# Antibody variants against a SnoaL-like protein

The surface this antibody Fv covers is a patchwork of helices, strands and loops, with several acidic side chains among smaller hydrophobic spots. It belongs to a SnoaL-like domain-containing protein from Pseudomonadota. All structures and binding outcomes here are computed, so experiments might tell a different story.

Target sequence: MNSSSKELYTEQIRTYLAALERGDVGAICALFTPDAQIFSPFLGWMKPAPFFAKVNAASGKSTITPIDICVSATGAPRATGYFIYDWGLKDGSAVRFECVDVFEFDENAIIERMIIVYDTYPIRSTVGDKYA

Starting antibody: VH: QVQLVQSGAEVKKPGSSVKVSCKASGYTFTYYSISWVRQAPGQGLEWIGGIKFRLGTINYNAKFQGRVTITVDKSTTTAYMELSSLRSEDTAVYFCARSDFGESSPRGQVWGQGTTVTVSS VL: DIQMTQSPSSLSASVGDRVTITCKASQSVSIALAWYQQKPGKAPKFLIYAARLLASGVPDRFSGSGSGTDFTLTISSLQPEDFATYFCQQSYNTSKTFGQGTKLEIK

Predicted structure:
């Protein structure tokens, strides 16, 4: 197997996590096709620009601690980023959770789908109304 | 081995519809995407739309809004592209292609042989 | 809609020449850029994806570069089988626009 696509997916995910930590919405959105689908447990399916605008509007200082990046065992255009998200909110509160983002890539390694997976139970009372 | 075989040439009148088939063989049909591309005589290439099985999505070029429908029959591993309200400018060779680059090796595409559609009054 | 403009529209060259074809996008397409080769009466052949990565079975005399709006396909030493029309394609959005093509002919 040529390792080029594994390296490219990994690079895209590292770039995403770094941009997410900085709150750099422009850099984040540049990794996605404009009509990509993002699933958030709280917000459902959204396109990248409106999704990350909502995240940015709700966010203060955040820290991302990467744990691992895994590629598909089947050769699918899919990879995951596994990380700890220390999410600071604008009201001064903070939440900490482990997150797995599942990325689907198009034929040119641009993200066309992302599914955000985490346990909402520990953070429901802190975060649930921040997007309302 | 890996093969896409398209239906034969069609001659159609303006206002009618055409449905081109693309029979796939030699691979697991649902692991890859199918795209449709056309080329008018003496012209360049134009992307029509495609189906991505892993995502469960069908996307269309907005240029063809409301006139194109892509469907599949998984039991016969056949994709279809139907173009309605035909005009003379829809005269072209229509290709199907398997275009999915998640497979780590090989990074390639397979194209059908093309289907000539002629729209004339 | 994202426009893809290739230069030149046609090109005459000899076997052994280095050939460069450019493709310019009307707005950024990141690295979502592919190159195709097409001979008369044939389906297109996939050459380059992600702006710079060779498709399977493509000789290493082909190379791609660029990101954003400006992209280049280079053939380092032209072979007789390379005389064809070349197309770029962006896949950044759902229009997946092809360039108008560059015809490469024997000088």
């Amino acid at each position: 197997m040529n390792s080029s696509s594994k390296e490219l997916y990994t690079e895209q995910i590292r770039t995403y996590l770094a941009a997410l930590e900085r709150g750099d919405v422009g850099a984040i959105c540049a990794l996605f096709t404009p009509d990509a689908q993002i699933f958030s447990p709280f917000l459902g399916w959204m396109k990248p620009a409106p999704f990350f605008a909502k995240v940015n509007a709700a966010s203060g200082k955040s820290t991302i601690t990467p744990i691992d990046i895994c590629v598909s065992a089947t050769g699918a255009p899919r990879a995951t980023g596994y990380f700890i998200y220390d999410w600071g909110l604008k009201d001064g509160s903070a939440v900490r959770f482990e997150c797995v983002d599942v990325f689907e890539f198009d034929e040119n390694a641009i993200i066309e789908r992302m599914i955000i997976v985490y346990d909402t139970y520990p953070i429901r009372s802190t975060v649930g109304d921040k997007y309302a | 081995q890996v093969q896409l075989v398209q239906s034969g040439a069609e001659v159609k009148k303006p206002g009618s519809s055409v449905k081109v088939s693309c029979k796939a063989s030699g691979y697991t049909f649902t692991y890859y995407s199918i795209s449709w591309v056309r080329q008018a005589p003496g012209q360049g290439l134009e992307w029509i739309g495609g189906i991505k099985f892993r995502l469960g999505t069908i996307n269309y070029n907005a240029k063809f809004q409301g006139r194109v429908t892509i469907t599949v029959d998984k039991s016969t591993t056949t994709a279809y592209m139907e173009l309605s309200s035909l005009r003379s400018e829809d005269t072209a060779v229509y290709f199907c292609a398997r275009s999915d680059f998640g497979e780590s090796s090989p990074r390639g595409q397979v194209w059908g042989q093309g289907t000539t559609v002629t729209v004339s009054s | 809609d994202i426009q893809m403009t290739q230069s030149p529209s046609s090109l005459s060259a000899s076997v052994g020449d280095r050939v460069t074809i450019t493709c310019k996008a009307s707005q950024s397409v990141s690295i979502a850029l592919a190159w195709y080769q097409q001979k008369p009466g044939k389906a297109p052949k996939f050459l380059i994806y992600a702006a710079r990565l060779l498709a399977s079975g493509v000789p290493d005399r082909f190379s791609g570069s660029g990101s954003g709006t400006d992209f280049t396909l280079t053939i380092s030493s032209l072979q007789p089988e390379d005389f064809a029309t070349y197309f770029c394609q962006q896949s950044y959005n759902t229009s997946k626009t092809f360039g108008q093509g560059t015809k490469l002919e024997i000088k």

Antibody residues carry H: for the heavy chain or L: for the light chain and are numbered sequentially along each; target residues have no prefix. Each variant is built on and compared with the reference, the best design so far.

1. Problem: Is H:G102E good or bad news for binding? Solution: The predicted news is neutral, and the reference stays. In CDR-H3, H:Gly102 only grazes Gly75, Ala76 and Pro77. Glutamate merely brushes Gly75, finding no partner for its charge.

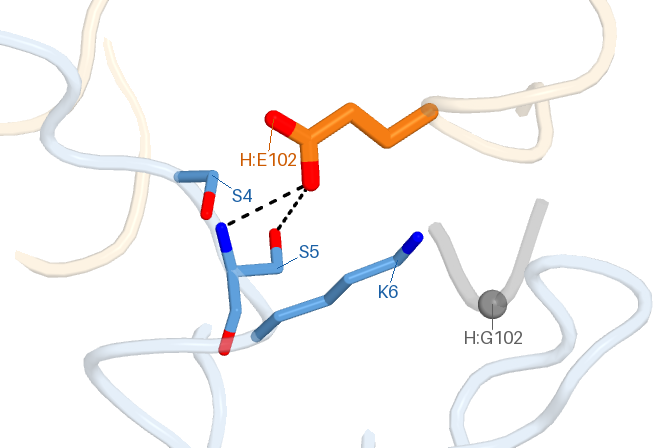
H:G102E near Ser4, Ser5 and Lys6, with the old binder laid onto the new pose, the old side chain gray, the new one orange and target residues blue. Throughout, dashed lines are the polar contacts of just the one model drawn; the text counts only contacts that most of the models share.

2. Problem: Where does L:S91T land relative to the reference? Solution: Below it in predicted binding. H-bonding to Asn108 is the job of L:Ser91 in CDR-L3, and the threonine variant cannot be placed reliably. Threonine keeps the hydroxyl, so crowding by its extra methyl is a plausible but unconfirmed cause.

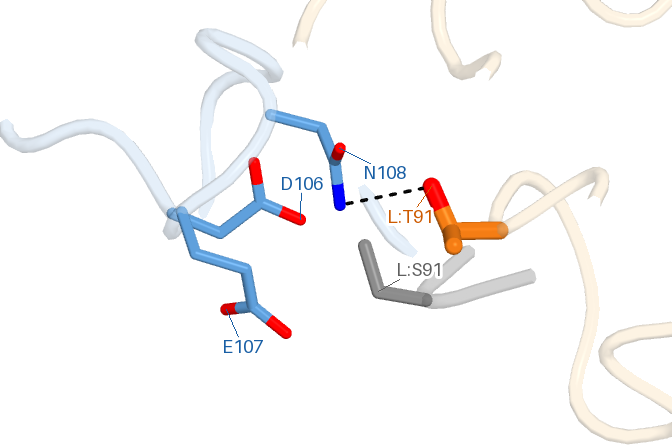
L:S91T beside Asp106, Glu107 and Asn108.

3. Problem: Is L:A50S expected to keep, gain or lose binding? Solution: It is likely to keep it. In CDR-L2, L:Ala50 rests against Asn108 and hydrogen-bonds to it through its own backbone. Serine preserves this and adds a hydrogen bond to the Asn108 backbone, without clear benefit, so alanine stays.

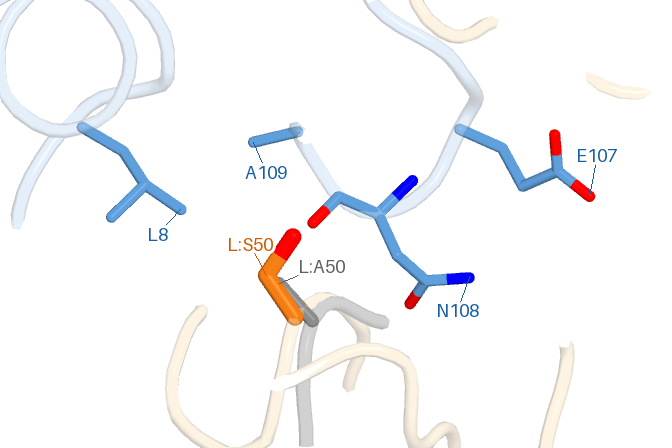
L:A50S with Leu8, Glu107, Asn108 and Ala109.

4. Problem: Is H:F101L good or bad news for binding? Solution: Neither, by prediction, and phenylalanine stays. H:Phe101 in CDR-H3 lies against Glu107, while leucine meets both Asp106 and Glu107. A smaller hydrophobic side chain seems to serve about as well as the ring.

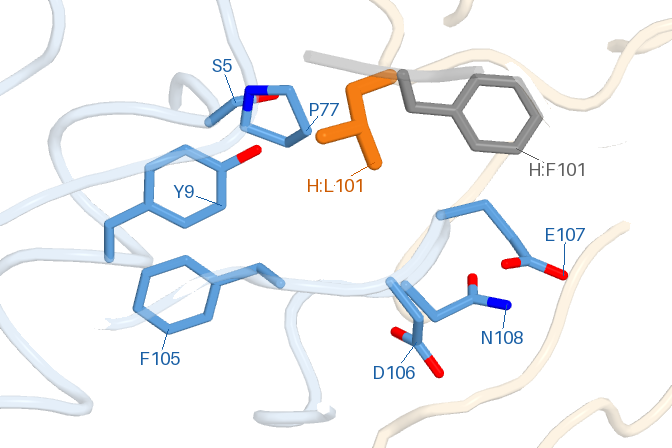
H:F101L among Pro77, Asp106, Glu107 and their neighbours.

5. Problem: Where does L:A50L land against the reference? Solution: Far below it in modelled binding. Alanine sits against Asn108, whereas the leucine variant has no trustworthy bound structure. Since serine is tolerated, the likeliest reading is that only small side chains fit here.

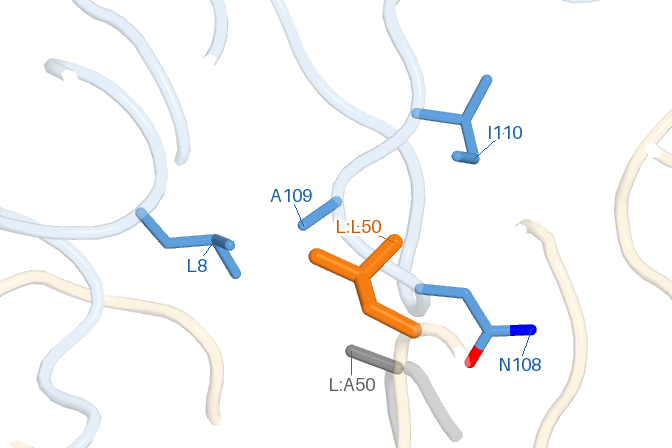
L:A50L near Leu8, Asn108, Ala109 and Ile110.

6. Problem: Should we expect H:S104H to keep, gain or lose binding? Solution: To keep it, leaving the reference unchanged. This CDR-H3 replacement trades a glancing contact with Met1 for one with Gly75. Neither side chain appears to contribute much.

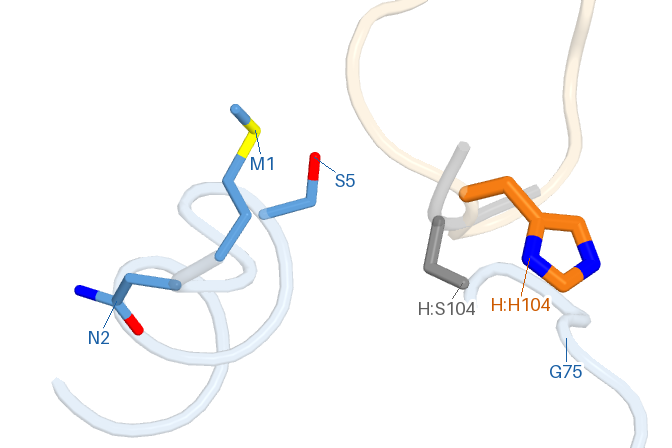
H:S104H with Met1, Asn2, Ser5 and Gly75.

7. Problem: What news does L:Y49F bring for binding? Solution: Neutral news, as computed, so tyrosine stays. The framework residue L:Tyr49 skims Glu107 and Asn108. Phenylalanine settles against Asn108, and H:Arg54 gains a hydrogen bond to the Phe105 backbone. The tyrosine hydroxyl looks dispensable in this setting.

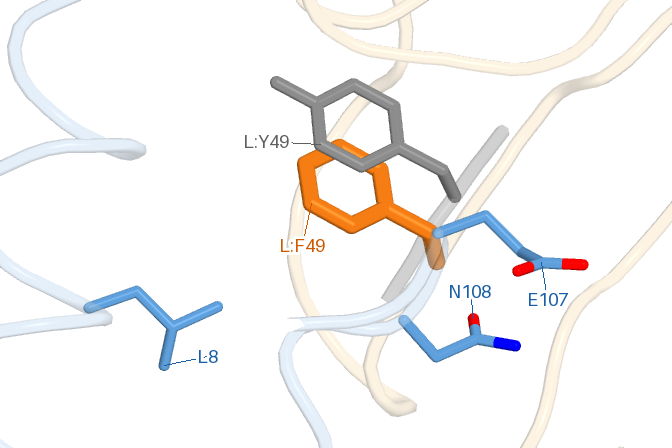
L:Y49F beside Leu8, Glu107 and Asn108.

8. Problem: Where does L:A32R stand relative to the reference? Solution: Below it in predicted binding. L:Ala32 in CDR-L1 makes a hydrophobic contact with Ile110. A long, charged arginine probably suits that spot poorly, though the variant's pose is too uncertain to show why.

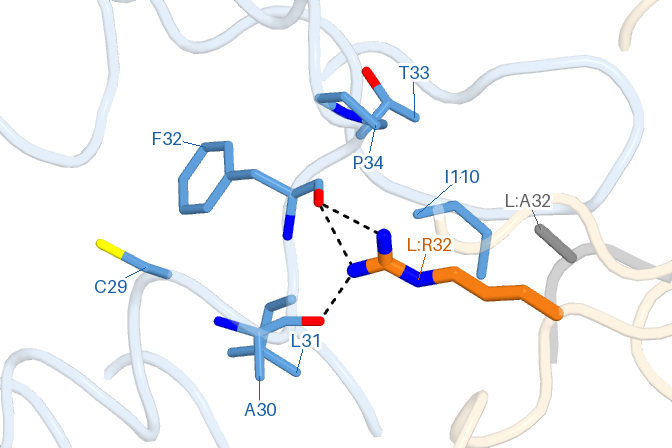
L:A32R with Ile110 and the stretch from Cys29 to Pro34.

9. Problem: Is H:D100A expected to keep, gain or lose binding? Solution: It is predicted to gain a great deal, and becomes the reference. H:Asp100 in CDR-H3 has no lasting target contact, while alanine nestles against Glu107 and hydrogen-bonds to it through its own backbone. Removing a negative charge may let the loop approach this acidic residue. The pose also shifts: H:Lys52 gains a salt bridge to Asp35, which H:Leu55 now touches, while Glu107 loses its H:Phe101 contact and its salt bridge with L:Lys96.

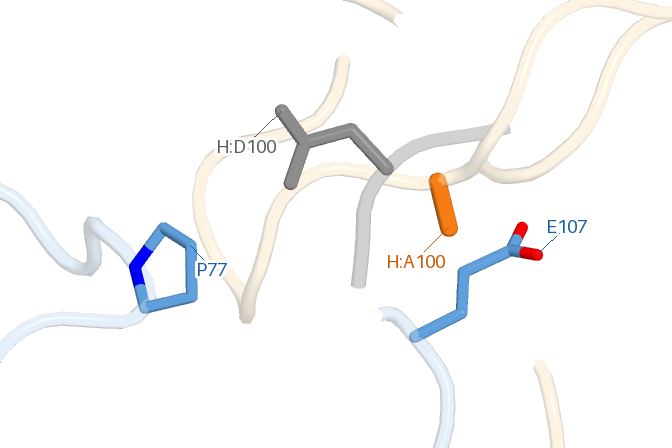
H:D100A near Pro77 and Glu107.

10. Problem: Is L:Y92R good or bad news for binding? Solution: Good news: predicted binding rises, and the replacement is carried forward. L:Tyr92 in CDR-L3 hydrogen-bonds to the Ala30 backbone; arginine bonds to the Phe32 backbone instead. Its flexible hydrogen-bond donor may suit this stretch better. Elsewhere, L:Ile31 gains contact with Ile110, while H:Glu103 lets go of Ser5 and L:Thr94 of Asp35.

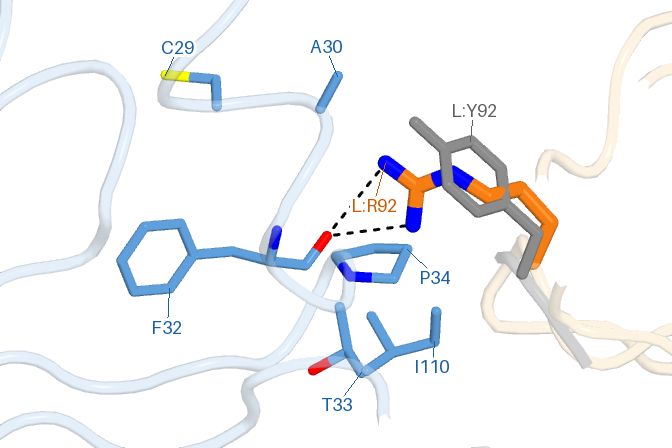
L:Y92R with Ala30, Phe32, Pro34 and Ile110.

11. Problem: Where does L:Y49S land relative to the reference? Solution: On par in the prediction, so it is not adopted. Serine retains tyrosine's contact with Asn108 and adds a hydrogen bond to the Glu107 backbone. Other contacts form, including H:Thr57 with Asp35 and L:Arg92 with Ala30, but L:Ile31 leaves Leu8. These changes may roughly cancel.

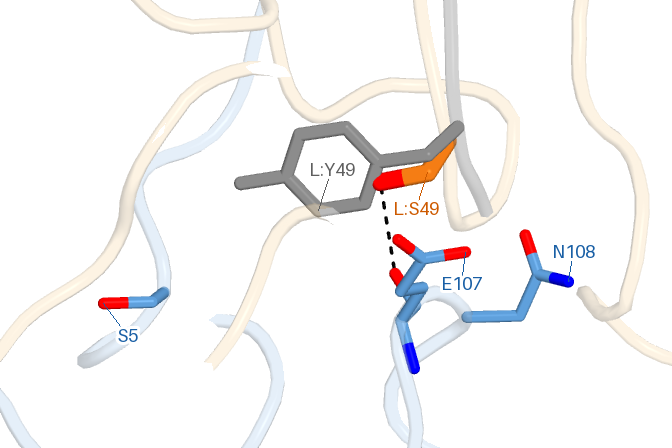
L:Y49S beside Ser5, Glu107 and Asn108.

12. Problem: Should we expect H:R54P to keep, gain or lose binding? Solution: A large loss is predicted. H:Arg54 in CDR-H2 forms a salt bridge with Glu104, whereas proline holds no stable contact. H:Lys52 and H:Leu55 also lose Asp35, suggesting that proline disturbs the loop as well as removing a useful charge. New contacts, including a salt bridge from H:Glu103 to Arg78, do not compensate.

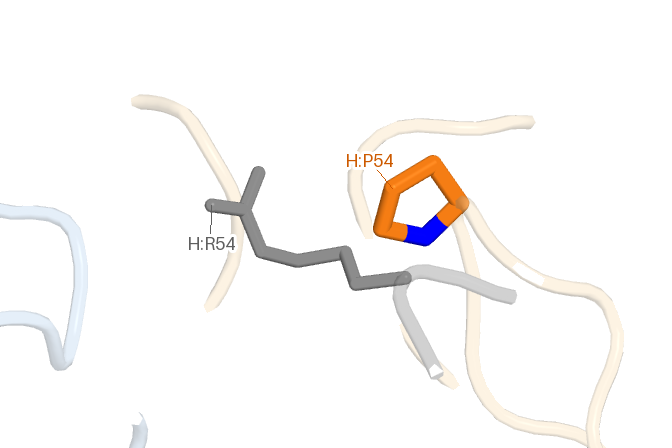
H:R54P with the old binder laid onto the new pose and no target residue close enough to draw.

13. Problem: What news does H:T57V bring for binding? Solution: Neutral news in the model, and threonine stays. H:Thr57 in CDR-H2 hydrogen-bonds to Asp35. Valine, similar in shape but without the hydroxyl, only brushes Asp35 and Gln37. L:Thr94 regains contact with Asp35, perhaps offsetting the missing bond.

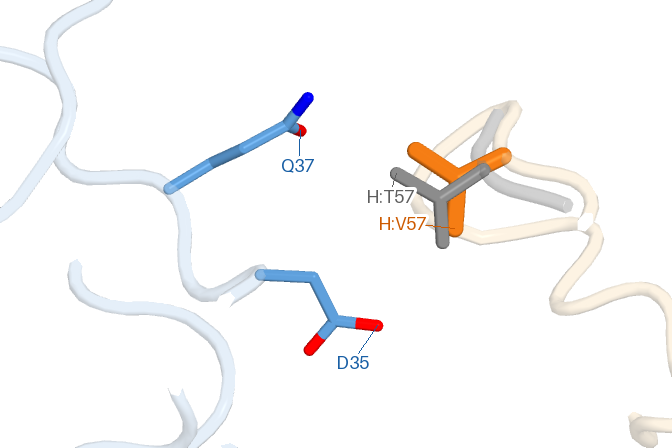
H:T57V near Asp35 and Gln37.

14. Problem: Where does L:L53I stand against the reference? Solution: Level in computed binding, so leucine stays. Both side chains lie along Ser3, Ser4 and Ser5 from CDR-L2, and isoleucine also reaches Leu8. This spot seems to accept either hydrophobic shape.

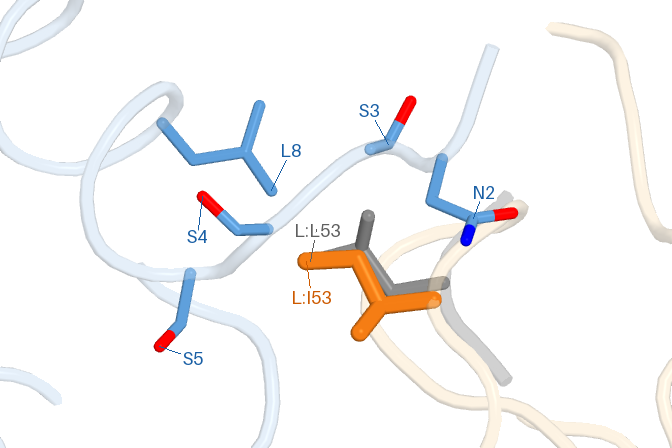
L:L53I with Leu8 and the stretch from Asn2 to Ser5.

15. Problem: Is H:F101Y expected to keep, gain or lose binding? Solution: It is likely to gain, and becomes the reference. H:Phe101 now rests on Ala76 and Pro77; tyrosine spans Pro77, Asp106 and Glu107, where a ring with a polar tip may fit better. H:Arg54 gains a hydrogen bond to the Phe105 backbone, L:Leu53 meets Leu8 and L:Thr94 meets Asp35. In exchange, CDR-H3 loses its backbone bonds to Gly75 and the packing of H:Ala100 against Glu107.

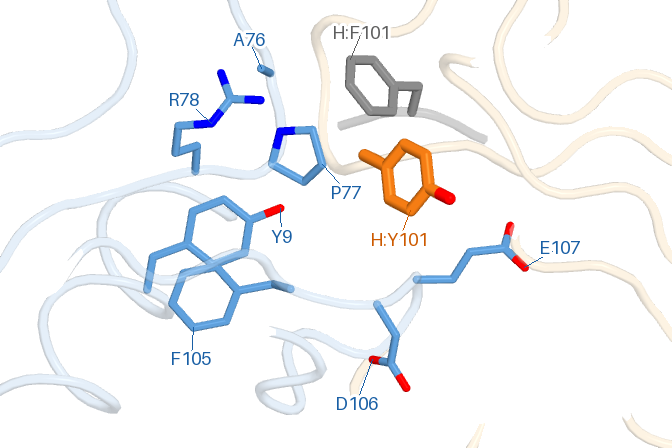
H:F101Y among Ala76, Pro77, Phe105, Asp106 and Glu107.

16. Problem: Is L:Y49T good or bad news for binding? Solution: Bad news: predicted binding suffers, and tyrosine stays. L:Tyr49 now leans on Ser5, whereas threonine touches Glu107 and hydrogen-bonds to its backbone. Despite some gains elsewhere, H:Tyr101 loses Asp106 and Glu107, and H:Arg54 loses Phe105. Serine makes a similar bond harmlessly in an earlier reference, so these indirect losses may matter more than the missing ring.

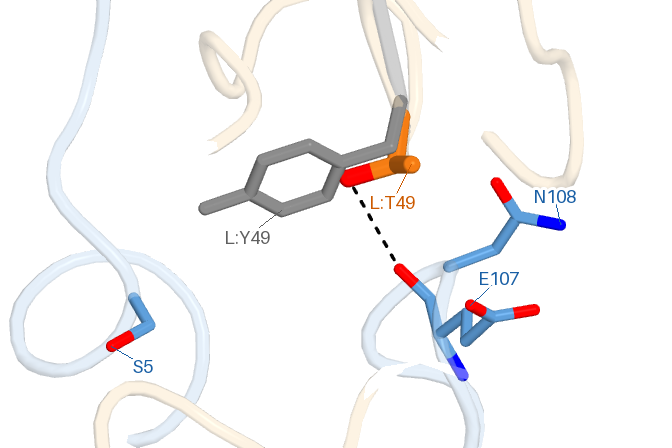
L:Y49T beside Ser5, Glu107 and Asn108.

The best design overall carries H:D100A/H:F101Y/L:Y92R. Its predicted binding is far better than the start's, and its interface is modelled with confidence.

Final antibody: VH: QVQLVQSGAEVKKPGSSVKVSCKASGYTFTYYSISWVRQAPGQGLEWIGGIKFRLGTINYNAKFQGRVTITVDKSTTTAYMELSSLRSEDTAVYFCARSAYGESSPRGQVWGQGTTVTVSS VL: DIQMTQSPSSLSASVGDRVTITCKASQSVSIALAWYQQKPGKAPKFLIYAARLLASGVPDRFSGSGSGTDFTLTISSLQPEDFATYFCQQSRNTSKTFGQGTKLEIK

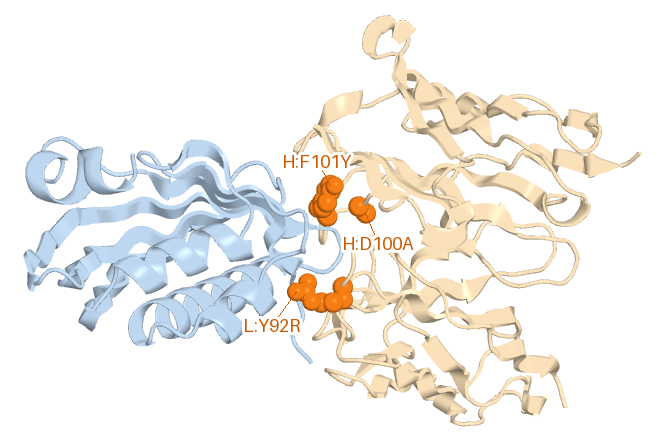
The whole final complex, with the target pale blue, the binder pale orange and side chains that differ from the start as orange spheres.

So what does this target want? The predictions favor positive charges and hydrogen-bond donors facing its acidic surface. In CDR-H2, H:Lys52 pairs with Asp35 and Glu112, and H:Arg54 with Glu104 and Glu112, while H:Leu55 supplies nonpolar packing. Around Glu107, they favor a small, uncharged H:Ala100 followed by H:Tyr101. In the light chain, they favor compact L:Ala50 and L:Ser91 at Asn108, small L:Ala32 against Ile110, and L:Arg92 reaching the Phe32 backbone.

The same predictions argue against aspartate at H:100, proline at H:54, threonine at L:49 in the final setting, and bulkier residues at L:32, L:50 or L:91, although serine fits at L:50. The replacements tried at H:57, H:102, H:104 and L:53 make little difference. An added hydrogen bond alone does not ensure better predicted binding, so judge each replacement by what happens across the whole interface.